# Notebook: a three-helix-face minibinder on a TAF9-like domain

## The starting design and how it sits

The target was an apoptosis-inducing TAF9-like domain 1 family protein from leotiomyceta, and the sequence used may be one domain of it. The binder was a minibinder of 89 residues. No laboratory affinity data support anything below: the structures and the outcomes were both computed, not measured.

Target sequence: MEPNEEVGLEERLKSALWLSIGKIVDEETIKLGINATPQFIGALTEMVWAQVETVSQDLESFAKHAGRSTINVADVMLLARRNEGLESILRAFVDRQREEES

Starting binder sequence: MKYIKAIVLIVILIILGDALESGAIKNEEAREQLRKFASDLSDELKDIIKDDPEMKAEVKEQLREMLEDDDWTPGQKEFIREFLDGLDE

Folding the sequences together gives this model.
Amino acid sequence: MEPNEEVGLEERLKSALWLSIGKIVDEETIKLGINATPQFIGALTEMVWAQVETVSQDLESFAKHAGRSTINVADVMLLARRNEGLESILRAFVDRQREEES
Amino acid sequence: MKYIKAIVLIVILIILGDALESGAIKNEEAREQLRKFASDLSDELKDIIKDDPEMKAEVKEQLREMLEDDDWTPGQKEFIREFLDGLDE
């Protein structure tokens, strides 16, 4: 993959994530009558993107080590099982909402 | 894998869809927020993939190979099929 193509694609994917996160945060803050800062939306996006990067590296490593060019279910389940991070991220998100409501 | 990050985002949507469908997320407001997030992200990903014929072809090949893996649940396969169909719109 050429470096300039990789940077452009990565920026588009991250922007899609940022936009999707921003839309739900904006809808929620309108309902609550408060304002979410761009910094808060950006921080959430960076947290999720860091997980995308970690998972991507792990899955590529698994496939490469196995001599495969494709990802299988076992690879995904292994990461989900080892990485309580998905559960922890969801829990942290819920805890932040509770804290903001109180 | 050239488009691994896009594939990872699709996998996250598969896992999130299962969590939403299974009732694992009990907070109704959180479920609605995550449902909207999944819908918005899915639409954005499809647009990005459709915009690049090489990416579209490679992502479609990867998803079709995933469908041949019988270890996915029927609901997971249904999501993958719907995503594939959306790339051809």

In the model, the binder's N-terminal loop and helix 1 lay along one side of the target. Binder Met1 met target Glu60, Ser69 and Ile71, while Lys5 formed a salt bridge with target Glu10 and Val8 nestled against target Val52, Val55 and Ser56. Helix 2 covered a second surface, where Phe37 sat among target Leu17, Ser20, Ile21 and Ile24, and Leu41 sat against Ala16 and Leu17. Helix 3 and the loop after it reached target Thr70 and Val73, partly through Trp72.

## Helix 2 beside Glu28, helix 3 beside Thr70

The first mutant was Q33L/Q62E. Binder Gln33, on helix 2, had hydrogen-bonded to target Glu28 and Gln97; Gln62, on helix 3, had packed against target Thr70. Due to Q33L/Q62E, the predicted interaction was reinforced, and the mutant became the best design so far. Leu33 now packed on target Ile24 and Glu28, and the Glu62 side chain hydrogen-bonded to the backbone of Ile71. A plausible reason is that leucine, being hydrophobic, suited Ile24 better than a polar glutamine did, though the two edits were not separated.

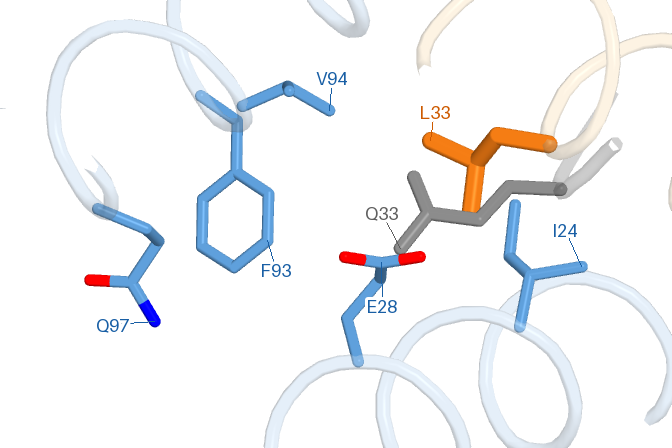
Close-up of Q33L, with the old side chain gray, the new one orange and target residues Ile24, Glu28, Phe93, Val94 and Gln97 blue. Dashes in these pictures mark polar contacts in a single prediction; the text goes by what most predictions agree on, which may be fewer bonds.

The next mutant, L33I/E62Q/P74K, changed both positions again and added one on helix 4. Leu33 had touched target Ile24 and Glu28, Glu62 had held the Ile71 backbone, and Pro74 had no steady contact. Where L33I/E62Q/P74K was made, this binder's computed affinity climbed, and all three edits were carried forward. Yet Ile33 kept the same two neighbors, Gln62 only grazed Thr70 and Ile71, and Lys74 made no steady contact. The contacts do not explain the gain.

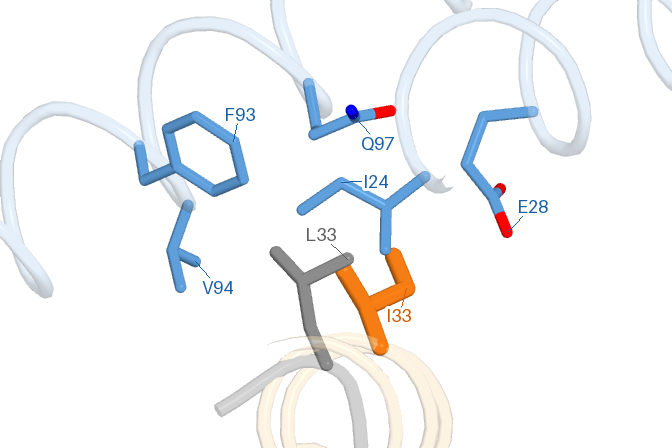
Close-up of L33I, with target residues Ile24, Glu28, Phe93, Val94 and Gln97.

Y3S/F37K/I48V/E65K came next. Tyr3 had packed on target Leu9, Phe37 on Leu17, Ser20, Ile21 and Ile24, and Ile48 on Arg12 and Leu13; Glu65 had no steady contact. Y3S/F37K/I48V/E65K appeared to impair predicted binding to the target severely, so the best design so far stayed as it was. The model could not place this mutant dependably, leaving no new contacts to describe. One likely problem was a charged lysine where Phe37 had met mostly hydrophobic residues, but four edits came together.

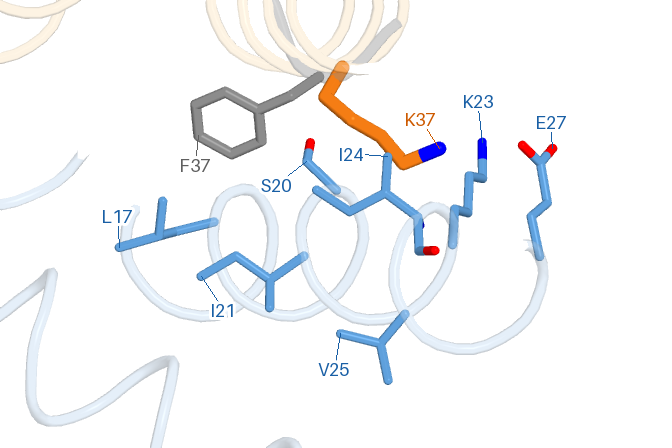
Close-up of F37K, laid onto the earlier design's pose, with target residues Leu17, Ser20, Ile21, Lys23, Ile24, Val25 and Glu27.

## The end of helix 1, the N-terminal loop and Ala16

The mutant D18E/L20V/A24L/E61R altered four binder residues that had no steady target contact: two on helix 1, one in the loop after it and one on helix 3. Evaluated together, they gave a binder predicted to bind more strongly than the running best, and all four were kept. Glu18 now packed on target Phe93 and formed a salt bridge with Arg96, Leu24 packed on Ile89 and Phe93, and Arg61 hydrogen-bonded to Ser69. Val20 still touched nothing steadily. Binder Thr73 and Lys74 also gained contacts nearby. Leucine's larger hydrophobic side chain probably helped cover Ile89 and Phe93, where alanine had not reached.

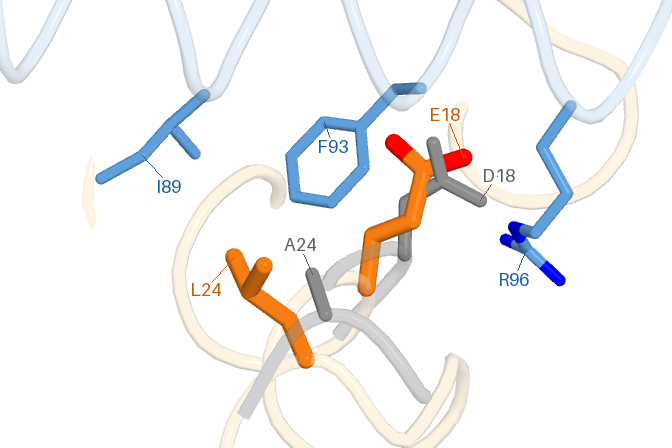
Close-up of A24L and D18E, with target residues Ile89, Phe93 and Arg96.

M1N/I33W/E44I followed. Met1 had packed on target Glu60, Ser69, Thr70 and Ile71 while its backbone hydrogen-bonded to Glu60; Ile33 had touched Ile24 and Glu28, and Glu44 had touched Ala16 and Leu19. What was modeled in this case appeared to impair predicted binding greatly, and the best design so far was retained. Asn1 kept the backbone hydrogen bond but lost the packing. Trp33 added a hydrogen bond to Glu28, while Ile44 kept only Ala16. Asparagine is smaller and more polar than methionine, which may be why the contact with Ile71 was lost; the share of each edit is unknown.

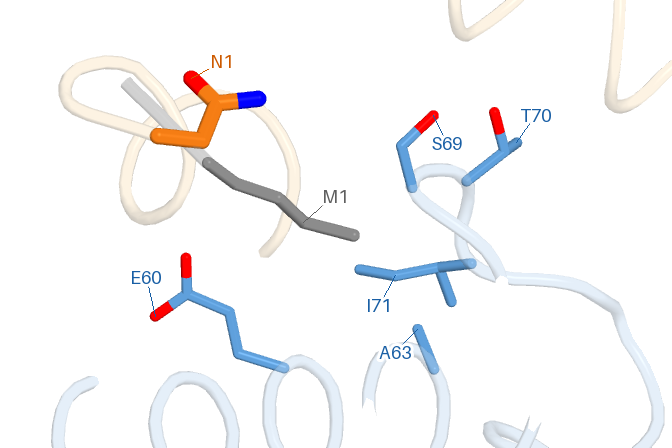
Close-up of M1N, with target residues Glu60, Ala63, Ser69, Thr70 and Ile71.

In S22E/E44V/E65L, Ser22 had only brushed target Phe93 and Arg96, Glu44 had packed on Ala16 and Leu19, and Glu65 had both packed on and hydrogen-bonded to Thr70. Due to S22E/E44V/E65L, the predicted interaction was undermined by a wide margin, and none of the edits was adopted. Glu22 made no steady contact, Val44 kept Ala16 alone, and Leu65 kept its packing but not its hydrogen bond. Elsewhere, Met1 lost Glu60 and Ser69, and Ile15 lost Leu90. That loosening of hydrophobic side chains away from the edits may have contributed, though its cause is unclear.

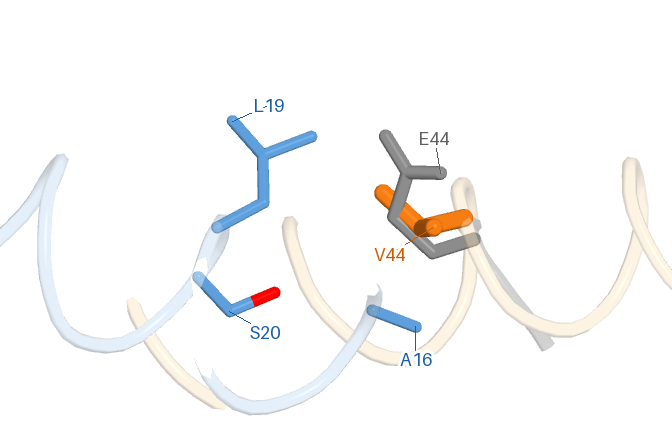
Close-up of E44V, with target residues Ala16, Leu19 and Ser20.

## The Ser69 to Val73 stretch and the middle of helix 1

R61H/D71G was tried next. Arg61 had hydrogen-bonded to target Ser69, and Asp71, in the loop after helix 3, had packed on Val73. Where R61H/D71G was made, the binder's modelled affinity climbed, and both edits entered the best design so far. His61 merely skimmed Thr70 and Gly71 had only marginal contact with Val73. Gln62 gained packing on Thr70 and a side-chain hydrogen bond to the backbone of Ile71, while Glu65 lost its hydrogen bond to Thr70. The edited residues touched less than before, so their own contacts do not account for the gain.

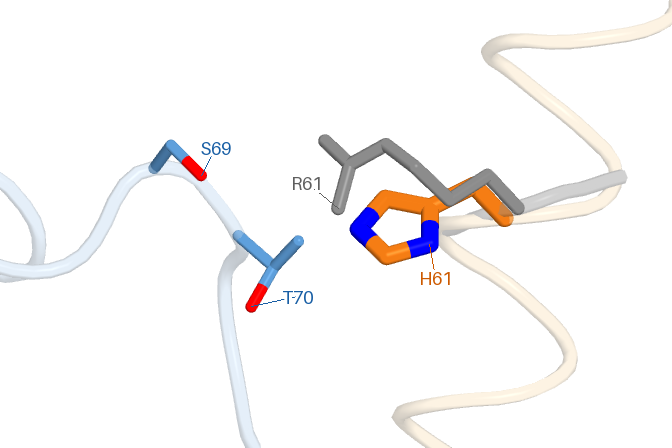
Close-up of R61H, with target residues Ser69 and Thr70.

L9I/K36I was a pair of changes to isoleucine. Leu9, on helix 1, had packed on target Leu13, and Lys36, on helix 2, on Glu27. L9I/K36I appeared to have no real effect on predicted binding, and the best design so far was left unchanged. Ile9 kept Leu13 and added Val52, while Ile36 made only slight contact with Lys23, Ile24 and Glu27. Binder Asp40 also formed a salt bridge with target Lys23. Leucine and isoleucine are similar in size and greasiness, which fits the small effect at position 9.

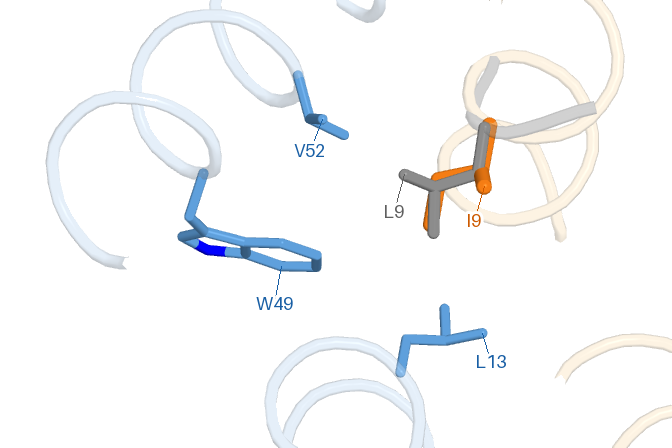
Close-up of L9I, with target residues Leu13, Trp49 and Val52.

Y3L/E18D/D52F/D69E spread its edits widely. Tyr3 had packed on target Leu9 and Glu18 on Phe93, Asp52 had no steady contact, and the Asp69 side chain had hydrogen-bonded to the backbone of Val73. Once evaluated, this binder was predicted to bind more weakly than the running best, which was kept. Leu3 moved to target Met1, Phe52 just reached Arg12, and Glu69 held its hydrogen bond while adding Asn72. Asp18 lost Phe93, perhaps because aspartate is shorter than glutamate, but no single edit can be blamed.

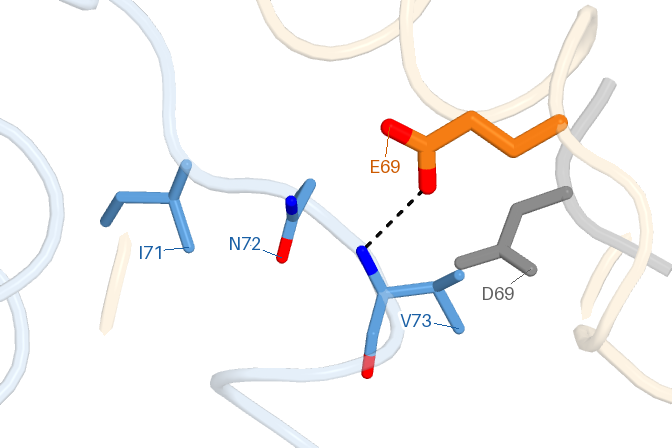
Close-up of D69E, with target residues Ile71, Asn72 and Val73.

## Around Ser20, and the loop facing Phe93 and Val73

In D40N/H61R/T73S, Asp40, on helix 2, had lightly touched target Ser20 and Lys23, His61 had skimmed Thr70, and Thr73 had packed on Phe93 and Val94. What was modeled here appeared to impair predicted binding, and the best design so far stood. Asn40 packed on Ser20, Arg61 had only faint contact with Ser69 and Thr70, and Ser73 had no steady contact. Serine is smaller than threonine, which may have cost the contacts with Phe93 and Val94.

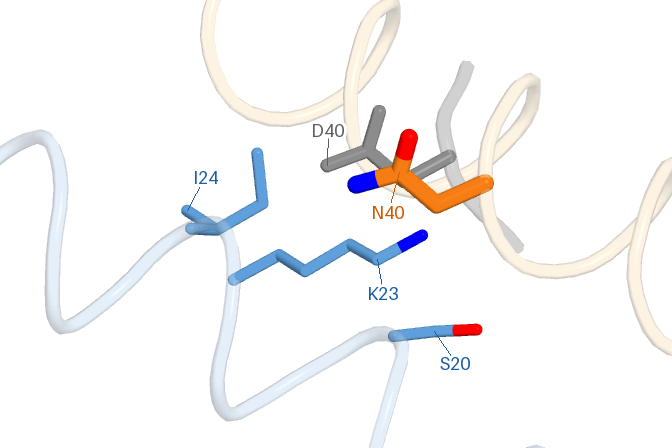
Close-up of D40N, with target residues Ser20, Lys23 and Ile24.

K2E/F37W/T73V returned to two of these areas. Lys2 had no steady contact, Phe37 had packed on target Leu17, Ser20, Ile21 and Ile24, and Thr73 on Phe93 and Val94. Due to K2E/F37W/T73V, the predicted interaction was badly undermined, and the best design so far did not change. Trp37 hydrogen-bonded to Ser20 and kept Ile21 and Ile24 but lost Leu17; Val73 shifted to Gln97, and Glu2 touched nothing steadily. Tryptophan may simply have been too large for the space phenylalanine filled.

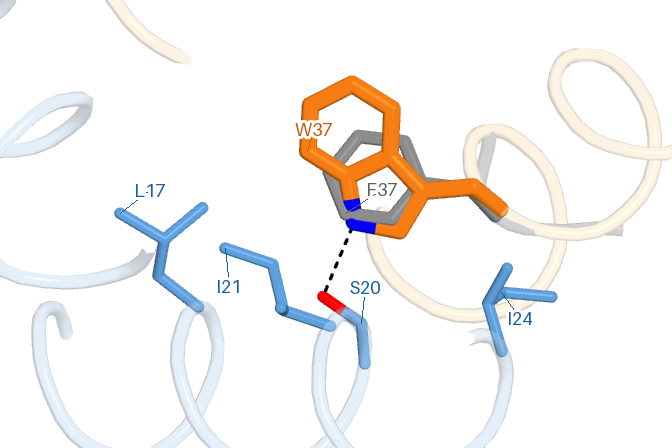
Close-up of F37W, with target residues Leu17, Ser20, Ile21 and Ile24.

Y3W/L41V/W72Y changed three packing residues. Tyr3 had met target Leu9, Leu41 had packed on Ala16 and Leu17 while its backbone hydrogen-bonded to Ser20, and Trp72 had packed on Val73. Where Y3W/L41V/W72Y was made, this binder's computed affinity slipped a long way, and the edits were dropped. No trustworthy placement emerged, so new contacts cannot be given. Valine's smaller side chain may have filled less of the space beside Ala16 and Leu17, but that remains a guess among three edits.

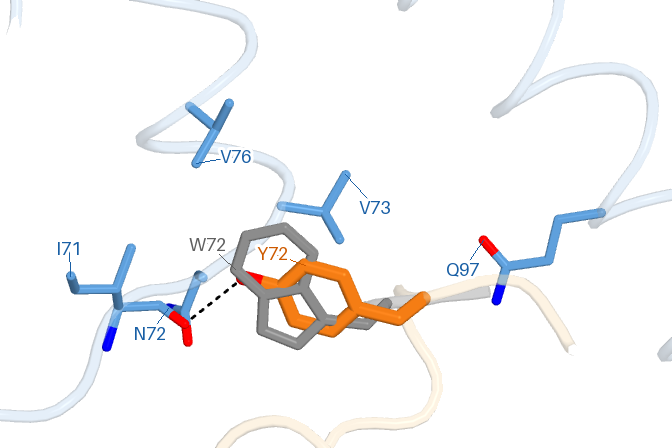
Close-up of W72Y, with target residues Ile71, Asn72, Val73, Val76 and Gln97.

## Helix 1 against Leu90 and Leu13, helix 2 against Leu17

I15F/S22E placed two larger side chains on helix 1. Ile15 had packed on target Leu90, and the backbone of Ser22 had hydrogen-bonded to Arg96. I15F/S22E appeared to impair predicted binding to the target, leaving the best design so far in place. Phe15 kept Leu90 and added Val76 and Phe93, but Leu24 lost Ile89 and Thr73 lost both Phe93 and Val94. Glu22 sat near target Glu100, and repulsion between their like charges may have contributed.

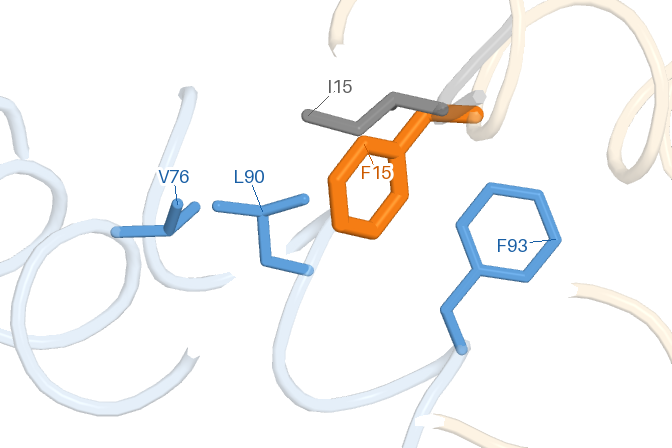
Close-up of I15F, with target residues Val76, Leu90 and Phe93.

For L9A/M55Y, Leu9 had packed on target Leu13, and Met55, on helix 3, on target Leu9. Evaluated as a pair, they gave a binder predicted to bind far more weakly than the running best, which was retained. Tyr55 still packed on target Leu9, but Ala9 had no steady contact, and binder Met1, Tyr3 and Leu24 each lost a neighbor. Alanine was probably too small to maintain the contact with Leu13 that both leucine and isoleucine had made.

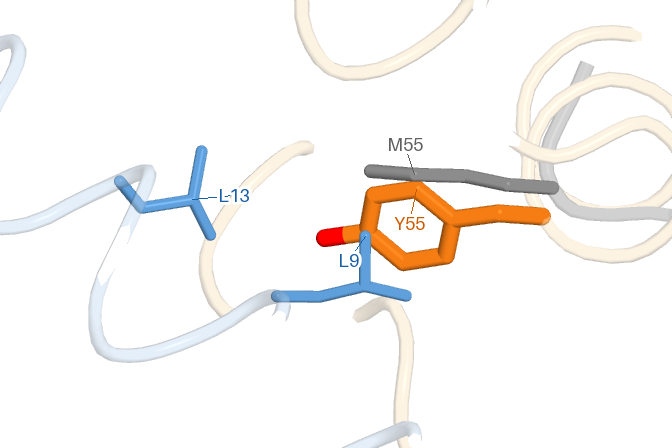
Close-up of M55Y, with target residues Leu9 and Leu13.

F37Y/D40N followed. Phe37 had packed on target Leu17, Ser20, Ile21 and Ile24, and Asp40 had lightly touched Ser20 and Lys23. What was modeled in this case appeared to impair predicted binding heavily, so neither edit was carried forward. Tyr37 kept Ser20, Ile21 and Ile24 but lost Leu17, and Asn40 packed on Ser20. Tyrosine's added polar hydroxyl may have suited this largely hydrophobic patch poorly.

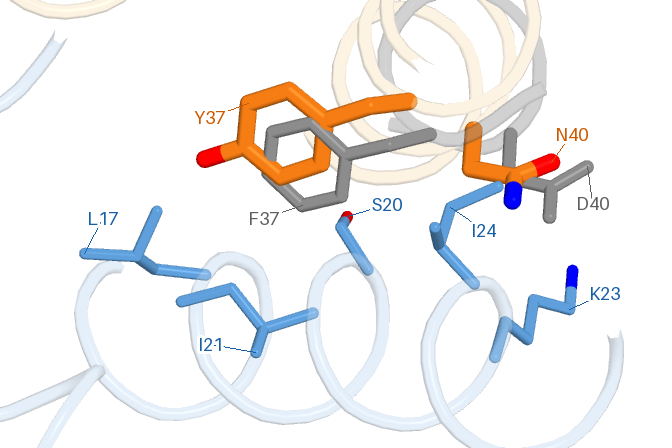
Close-up of F37Y and D40N, with target residues Leu17, Ser20, Ile21, Lys23 and Ile24.

In V11L/D40N/G75I, Val11, on helix 1, had only grazed target Val76, Asp40 had lightly touched Ser20 and Lys23, and Gly75, on helix 4, had no steady contact. Due to V11L/D40N/G75I, the predicted interaction was reinforced, and all three edits joined the best design so far. Leu11 reached lightly toward Leu59, Ile71 and Val76, Asn40 packed on Ser20, and binder Trp72 gained Val76. Ile75 still touched nothing steadily. Leucine's larger hydrophobic side chain may have helped, though several helix 2 contacts with Ile24 and Glu27 were lost.

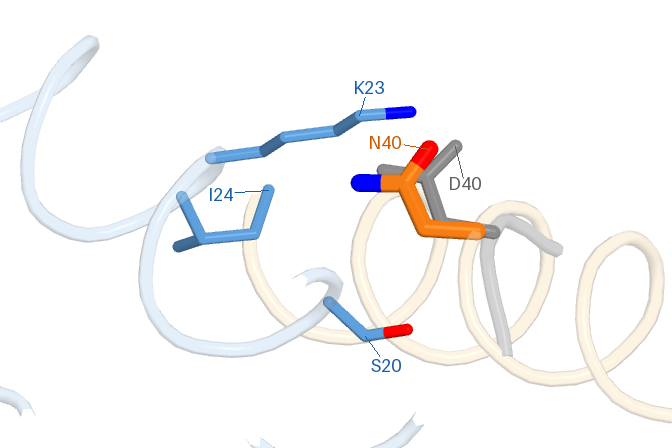
Close-up of D40N, with target residues Ser20, Lys23 and Ile24.

## The best design overall

That mutant was the best design overall, and it was predicted to bind far more strongly than the starting design.

Best binder sequence: MKYIKAIVLILILIILGEAVESGLIKNEEAREILRKFASNLSDELKDIIKDDPEMKAEVKHQLREMLEDDGWTKIQKEFIREFLDGLDE

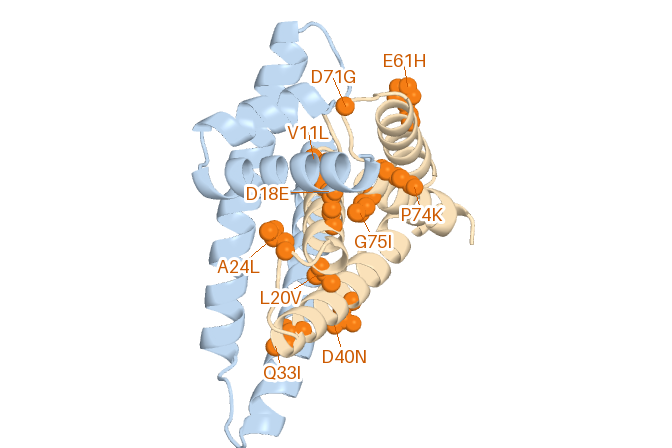
The whole final complex, with the target pale blue, the binder pale orange and the side chains that differ from the start shown as orange spheres.

## What this target wants from a binder

The predictions favor a hydrophobic binder face with well-fitted side chains. Position 37 gave the most consistent signal: phenylalanine was favored, and lysine, tryptophan and tyrosine each appeared in a much weaker mutant. Where the model was dependable, only phenylalanine kept target Leu17. Position 9 wants leucine or isoleucine against Leu13, and alanine is best avoided. Position 33 accepted leucine and then isoleucine in improved mutants, whereas tryptophan came with a large loss.

At the N-terminus, the predictions favor keeping Met1 over Glu60 and Ile71, and Tyr3 against target Leu9; every replacement tried there came in a weaker mutant, always alongside other edits. Near Phe93, they favor Leu24, Glu18 and Thr73. Glutamate at position 22 is better avoided, having appeared in two weaker mutants, despite target Arg96 nearby.

Some positions remain open. Asn40 appeared in two weaker mutants and one stronger one, so its own effect is unresolved. The salt bridges from Lys5 to target Glu10 and from Asp51 to target Arg12 were never tested by an edit, but they persisted in the best design and are sensible to keep.